Mutational analysis of a nanobody designed against a cytochrome c5 family protein

The target is a cytochrome c5 family protein, or one domain of it. The site is a largely helical surface where acidic residues lie among hydrophobic ones. All structures and outcomes here are computational predictions, untested by experiment.

Target sequence: MTRDAIEKRIEPLGQHYVAGENGDQQQAASGDPRSGQAVYDQFCAACHTSGVMGAPKLNNESDWEPRLAQGMETVLRHAVEGYNAMPPKGTCSDCSEDEIQAAIDYMIEDI

Starting nanobody: QVQLVESGGGLVQAGGTLKLSCAASGSGSFAARAAWYRQAPGKQRELVASIYGRKFTEYADSVKGRFTISKDNAENTLYLRMNSLKPEDTAVYYCKAVIRIGPREYTYWGQGTQVTVSS

The two are predicted to dock like this:
Amino acid sequence: MTRDAIEKRIEPLGQHYVAGENGDQQQAASGDPRSGQAVYDQFCAACHTSGVMGAPKLNNESDWEPRLAQGMETVLRHAVEGYNAMPPKGTCSDCSEDEIQAAIDYMIEDI
Amino acid sequence: QVQLVESGGGLVQAGGTLKLSCAASGSGSFAARAAWYRQAPGKQRELVASIYGRKFTEYADSVKGRFTISKDNAENTLYLRMNSLKPEDTAVYYCKAVIRIGPREYTYWGQGTQVTVSS
């Protein structure tokens, strides 16, 4: 298990674009944001992997195209506020809007 | 150690074409979302175009039909093809991309490339 030693993530990583070197680089979310895949796996997969109750399926172009045609702003708003059978934020009450956007981005990454 | 490096800017006459590139170097990879922004002198930075996943795109109304954003994940490079350029397109163009490094995603900006369109 030597990859931790290679990453050297304890404190000294400030010089390697870990939070401390963000002149022209910025985190959209504060603190410790989860990846879109992490949010998806924990909160979204139960419905979006198999398309439960009309949920658009992960990486399924025909499911996603009509939703994306409404615009990404609308897609994000529906995910955050809830829409039809989808609960607000997919029940992730502590997800930021940026984390919800990241989960949407993950679901459409390959289409 | 991720750097986003823009290239392809320069001076062009109105009606001309330029293709901007934004190459990501270092240990990260593009996540699903990337974009081009621009900042004209004395104005705020504005969104020009976004790409989501492989092919879903959105454009500012002022550039629709003239600009095309695309991304090559194998080359880790984002593009903006700009046709029918107008003097009001004069600005510094910046790429912005979400980069995955390990279990986390970070947003990076490039340093910018100047585009100047003469009348």
């Amino acid at each position: 298990m030597t990859r931790d030693a290679i990453e050297k993530r304890i404190e000294p990583l400030g010089q390697h674009y870990v939070a401390g070197e963000n002149g022209d680089q910025q985190q959209a979310a504060s603190g410790d944001p989860r990846s879109g895949q992490a949010v998806y796996d924990q909160f979204c997969a139960a419905c979006h992997t198999s398309g439960v109750m009309g949920a658009p399926k992960l990486n399924n172009e025909s499911d996603w195209e009509p939703r994306l045609a409404q615009g990404m702003e609308t897609v994000l708003r529906h995910a955050v506020e809830g829409y039809n059978a989808m609960p607000p934020k997919g029940t992730c009450s502590d997800c930021s809007e940026d984390e919800i956007q990241a989960a949407i981005d993950y679901m459409i990454e390959d289409i | 150690q991720v750097q986003l490096v823009e290239s392809g800017g320069g001076l062009v006459q109105a009606g001309g074409t330029l293709k901007l590139s934004c190459a990501a170097s270092g240990s990260g990879s593009f996540a699903a979302r990337a974009a081009w922004y621009r900042q004209a002198p004395g104005k705020q930075r504005e969104l020009v175009a976004s790409i989501y996943g492989r092919k879903f795109t959105e454009y500012a109304d002022s550039v629709k039909g003239r600009f095309t954003i695309s991304k090559d994940n194998a080359e880790n490079t984002l593009y903006l093809r700009m046709n029918s350029l107008k003097p009001e397109d004069t600005a510094v163009y910046y790429c912005k991309a979400v980069i995955r490094i390990g279990p986390r995603e970070y947003t990076y900006w490039g340093q910018g490339t100047q585009v100047t369109v003469s009348s």

Numbering runs sequentially along each chain, without an antibody scheme. All mutations are in the binder, and each variant is compared with the baseline, the best design so far.

1. R to M at position 104, in CDR3, leaves the ranking about the same. Arginine forms a salt bridge with target D32, whereas methionine finds no lasting partner and the binder shifts. The bridge appears dispensable, and the starting design remains the baseline.

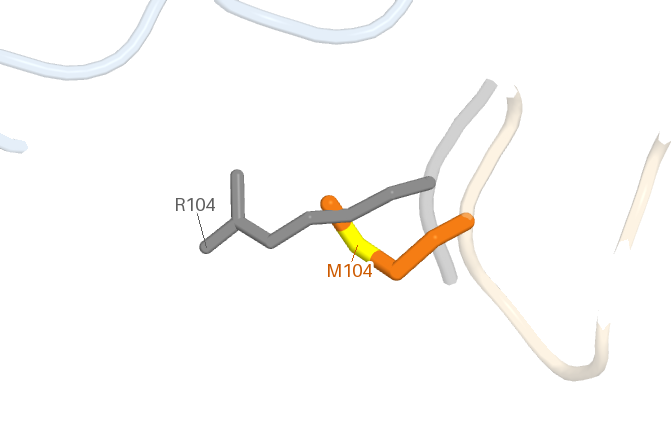
R to M at position 104, with the old side chain gray and the new orange; target residues, elsewhere blue, are too distant to appear. Here and below, any dashes link polar atoms that lie close in one sampled model; the description keeps to bonds found in a majority of the models.

2. R to T at position 104 with Y to L at position 106 also ranks level with the baseline and is not kept. The bridge to target D32 again disappears, and neither residue at 106 steadily engages the target. The binder moves, bringing its E58 against target G71.

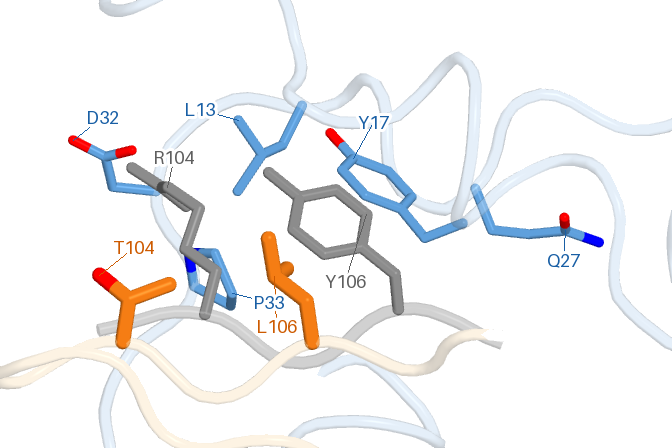
R to T at position 104 and Y to L at position 106, with target L13, Y17, Q27, D32 and P33.

3. G to H at position 53 with Y to W at position 108 ranks lower. In the baseline, CDR2's G53 grazes target I108 and E109, and CDR3's Y108 grazes target Y17. The variant cannot be placed reliably, and either larger side chain could be responsible.

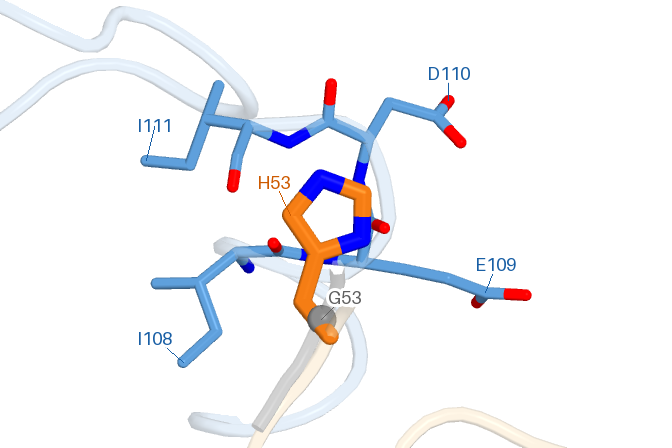
G to H at position 53, with target I108, E109, D110 and I111.

4. F to L at position 56, in CDR2, is predicted to strengthen binding. Leucine retains phenylalanine's contacts with target L68 and I111 and adds E65. As the binder resettles, its R33 reaches target M72 and its Y52 reaches target L68, although its E58 loses a hydrogen bond to the M72 backbone and approaches target E65. The smaller side chain may allow a closer fit. This variant becomes the baseline.

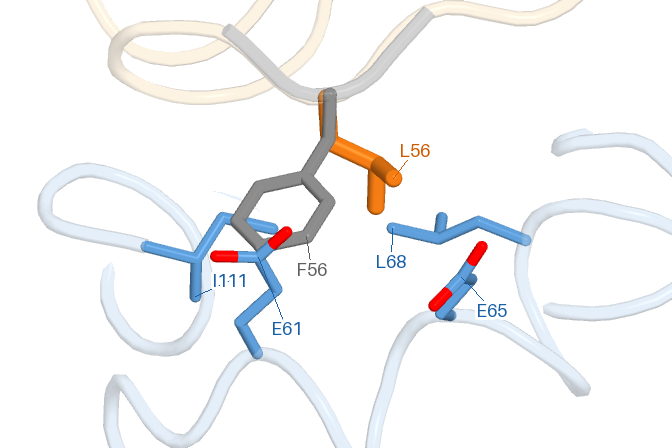
F to L at position 56, with target E61, E65, L68 and I111.

5. Y to W at position 52, in CDR2, gives a far poorer predicted binder. Tyrosine rests on the hydrophobic patch of target L68, M72 and I108, while tryptophan yields no dependable complex. Its double ring may be too bulky here.

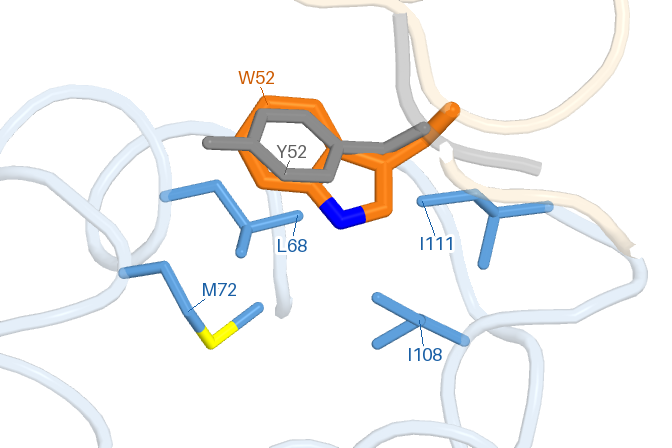
Y to W at position 52, with target L68, M72, I108 and I111.

6. G to D at position 53 with E to D at position 58 ranks far lower. Baseline G53 lies just within reach of target I108, E109 and I111, and binder E58 contacts target A69. The variant's placement is uncertain. Aspartate near target E109 could cause crowding or repulsion, but the mutations' effects cannot be separated.

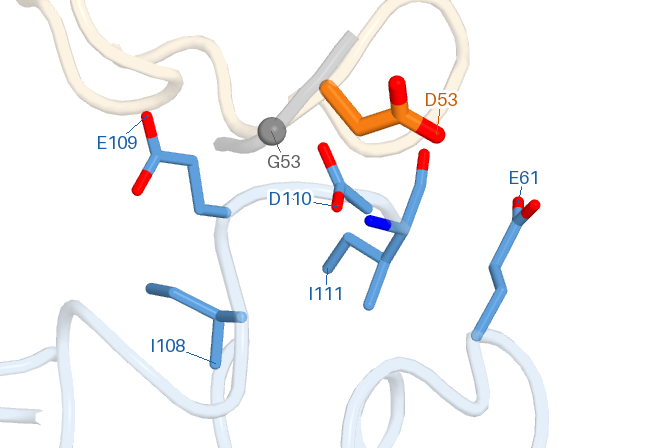
G to D at position 53, with target E61, I108, E109, D110 and I111.

7. G to R at position 53 is predicted to diminish binding sharply. Glycine sits beside target I108, E109 and I111, and arginine gives no reliable arrangement there despite its complementary charge. Since histidine, aspartate and arginine all appear in poorer variants, the position probably needs glycine's small size or backbone flexibility.

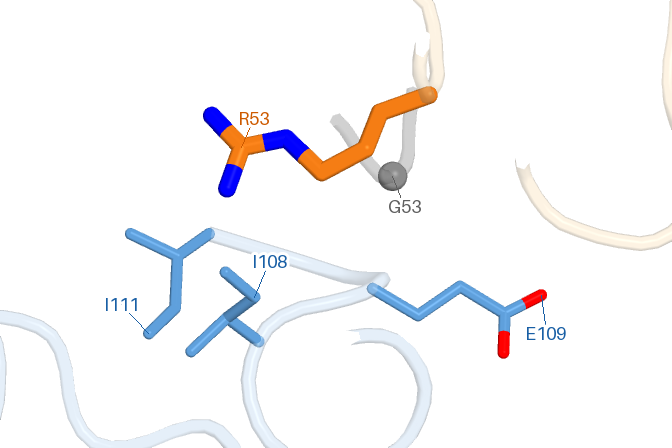
G to R at position 53, with target I108, E109 and I111.

8. V to L at position 98 with G to S at position 102, both in CDR3, ranks higher. Valine only brushes target D105, while leucine lies against it in a shifted complex. Position 102 makes no persistent contact before or after. Leucine's longer reach is a plausible cause, though it is not tested alone. Both mutations enter the baseline.

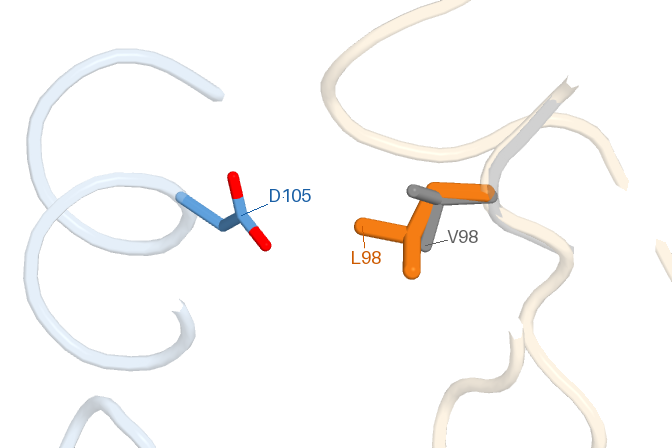
V to L at position 98, with target D105.

9. R to H at position 104 with E to Y at position 105 is predicted to weaken binding. Histidine reduces the bridge with target D32 to a glancing contact. Tyrosine removes a negative charge near target D105 and E109 but hardly reaches E109. The contacts leave the decline unexplained, since losing that bridge is tolerated in variants 1 and 2.

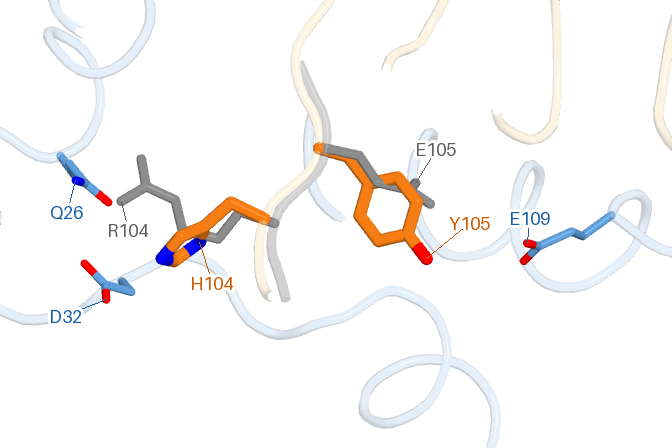
R to H at position 104 and E to Y at position 105, with target Q26, D32 and E109.

10. With Y to N at position 52, the design ranks far lower. No trustworthy complex emerges, and the short, polar asparagine is probably unable to cover target L68, M72 and I108 as the tyrosine ring does.

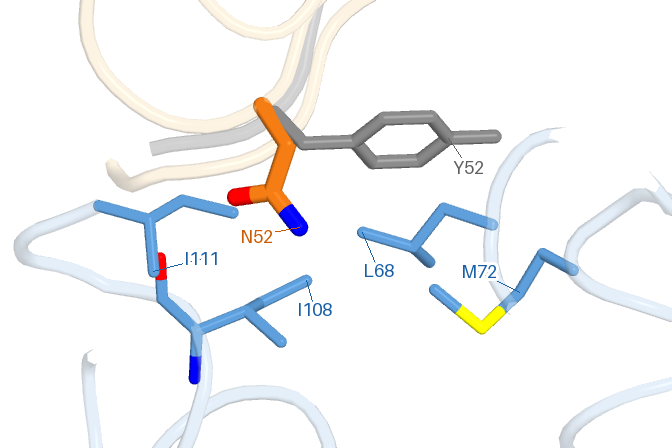
Y to N at position 52, with target L68, M72, I108 and I111.

11. L to I at position 98 makes a poorer predicted binder. The binder shifts, and contact with target D105 becomes marginal, as with valine. Both isoleucine and valine branch next to the backbone, suggesting that leucine's shape matters beyond its hydrophobicity.

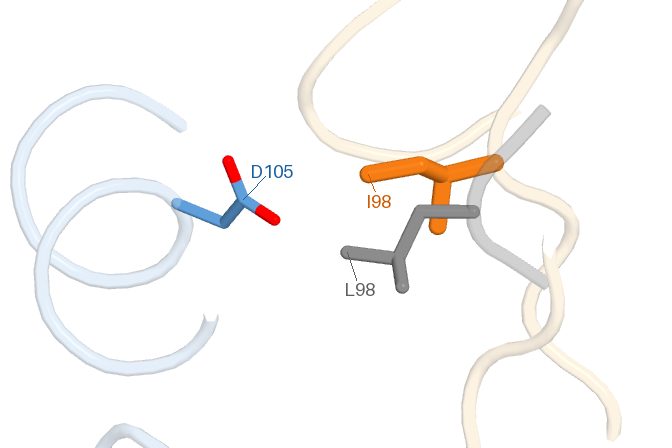
L to I at position 98, with target D105.

12. K to P at position 55, in CDR2, is predicted to weaken binding greatly. Lysine forms a salt bridge with target E61, and the proline variant cannot be positioned with confidence. Proline removes the charge and constrains the loop backbone, and either effect could explain the result.

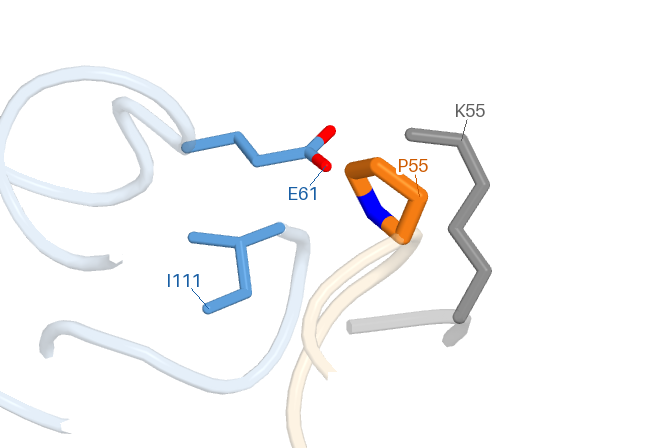
K to P at position 55, with target E61 and I111.

13. R to S at position 100, in CDR3, leaves predicted binding essentially unchanged. The salt bridge to target E109 is lost without replacement as the binder moves, so this pair seems to contribute little. The baseline keeps arginine.

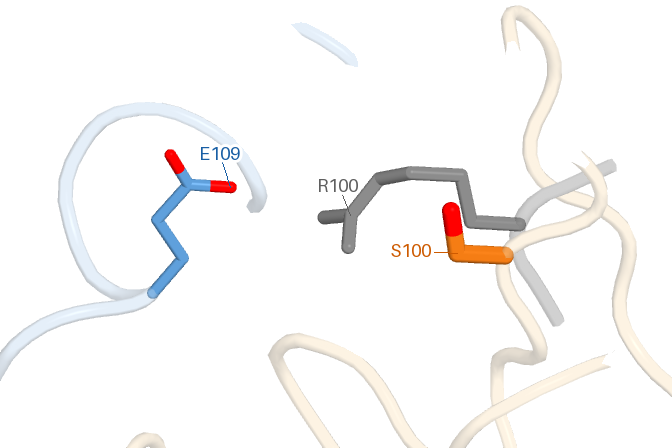
R to S at position 100, with target E109.

14. Y to L at position 52 ranks lower. The binder docks differently, with leucine against target D105 and I108 in place of tyrosine's L68, M72 and I108. Together with the tryptophan and asparagine results, this suggests that the patch prefers a nonpolar surface of tyrosine's size and shape.

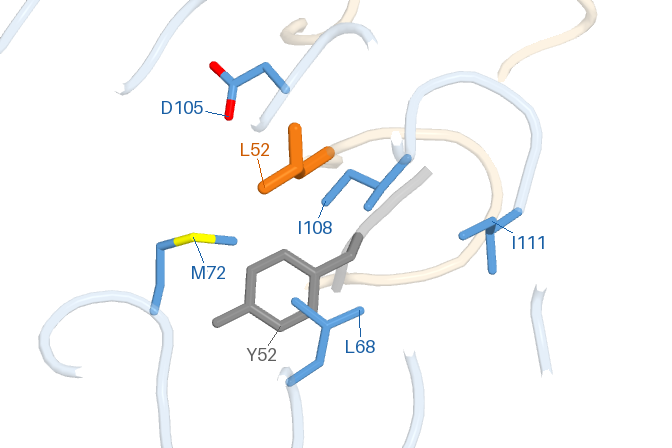
Y to L at position 52, with target L68, M72, D105, I108 and I111.

15. R to Y at position 33, in CDR1, produces a much poorer predicted binder. Arginine contacts target Q101 and forms a salt bridge with D105, whereas tyrosine meets target M72. The displaced binder also loses its bridges to target E61 and D32. New hydrogen bonds and a bridge from binder K96 to target E73 apparently fail to compensate, suggesting that R33 anchors the interface.

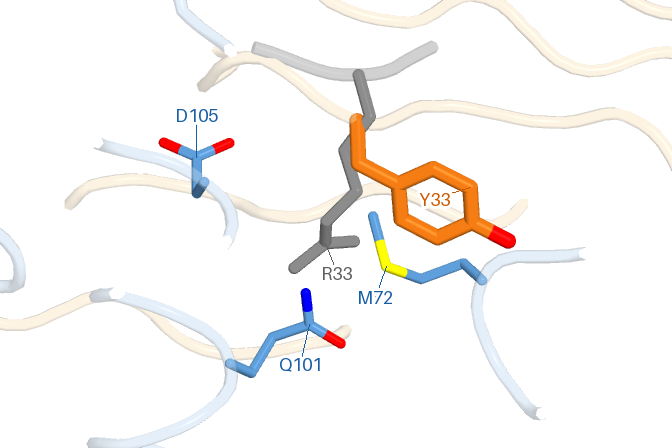
R to Y at position 33, with target M72, Q101 and D105.

16. E to I at position 58, in CDR2, is predicted to boost binding. The binder adjusts, and isoleucine preserves the contact with target A69 while removing a negative charge near target E65. Relief of repulsion is the likely reason, and the mutation joins the baseline.

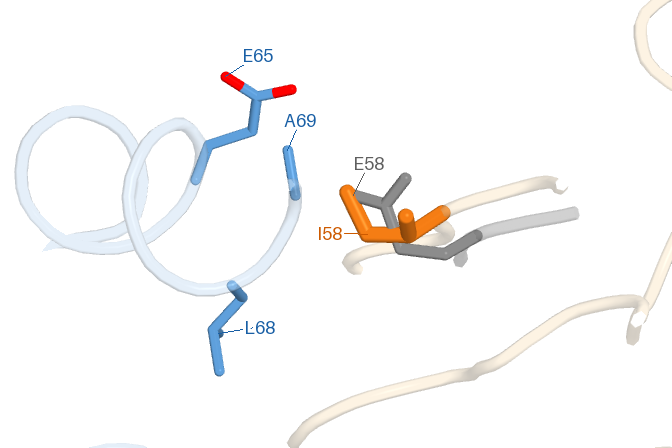
E to I at position 58, with target E65, L68 and A69.

17. L to D at position 98 ranks far lower. A carboxylate now sits near target D105, where leucine provided nonpolar contact. Repulsion probably compounds the lost packing, despite a new contact between binder R33 and target M72.

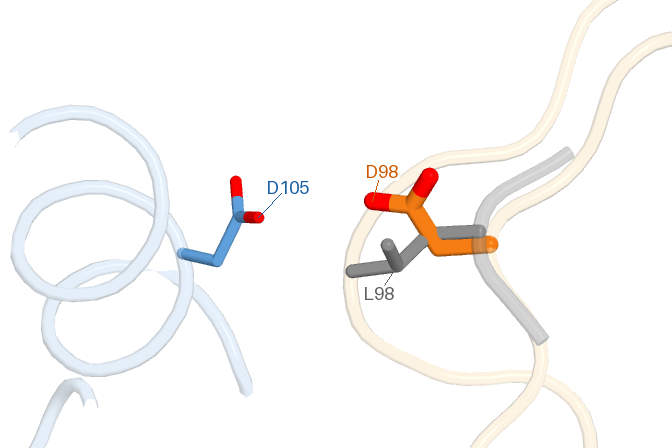
L to D at position 98, with target D105.

18. P to D at position 103, in CDR3, has no appreciable effect on the ranking and is not adopted. Neither residue consistently touches the target, which may explain why an added negative charge is tolerated here.

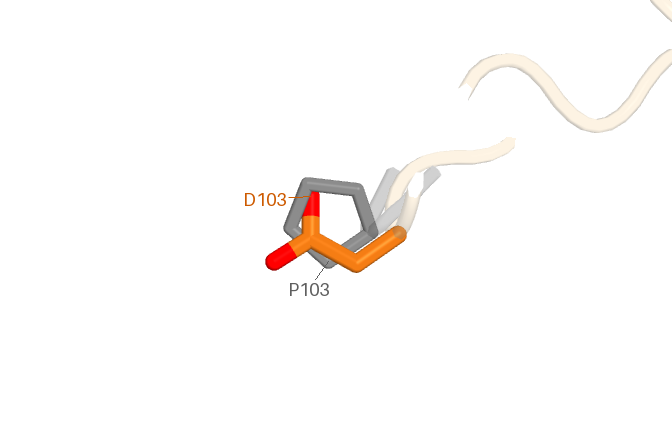
P to D at position 103, with no target residue near enough to draw.

19. T to D at position 107, also in CDR3, ranks on a par with the baseline, which is retained. The binder shifts, but neither side chain holds a contact with the target.

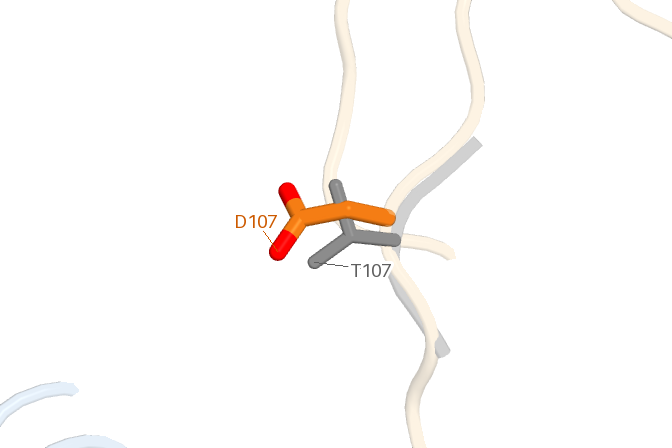
T to D at position 107, with no target residue in drawing range.

The best design is variant 16, which carries F to L at position 56, E to I at position 58, V to L at position 98 and G to S at position 102. It ranks far higher than the start, and its interface is predicted with moderate confidence.

Final nanobody: QVQLVESGGGLVQAGGTLKLSCAASGSGSFAARAAWYRQAPGKQRELVASIYGRKLTIYADSVKGRFTISKDNAENTLYLRMNSLKPEDTAVYYCKALIRISPREYTYWGQGTQVTVSS

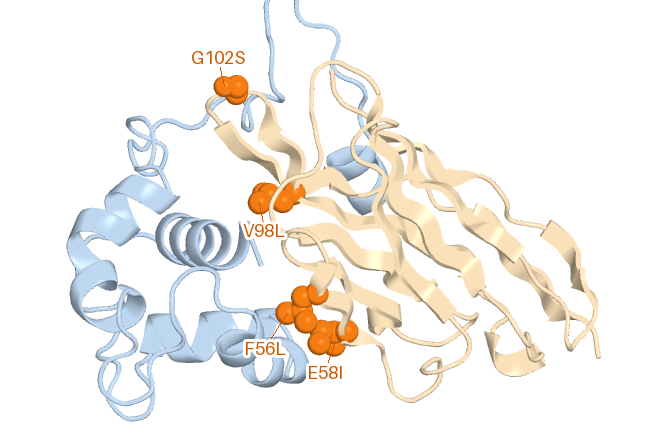
The final complex, with the target pale blue, the binder pale orange and the mutated side chains as orange spheres.

The predictions favor a binder whose CDR2 fits the target's hydrophobic surface closely. This calls for tyrosine at 52 over target L68, M72 and I108, leucine at 56 against target E61, E65 and I111, and an uncharged residue such as isoleucine at 58 on target A69. Target D105 is best served by arginine at binder position 33 for a salt bridge and leucine at 98 for packing. Glycine at 53 and lysine at 55 are worth retaining, possibly for loop shape, since the final model lacks the lysine's salt bridge.

The predictions disfavor side chains at binder position 53, proline at 55, early branching at 98, and acidic residues at 58 or 98, where they face target carboxylates. Charge does not matter equally everywhere: the salt bridge from either binder R100 or R104 can be lost with little predicted effect, and aspartate is tolerated at 103 or 107, outside the contact surface.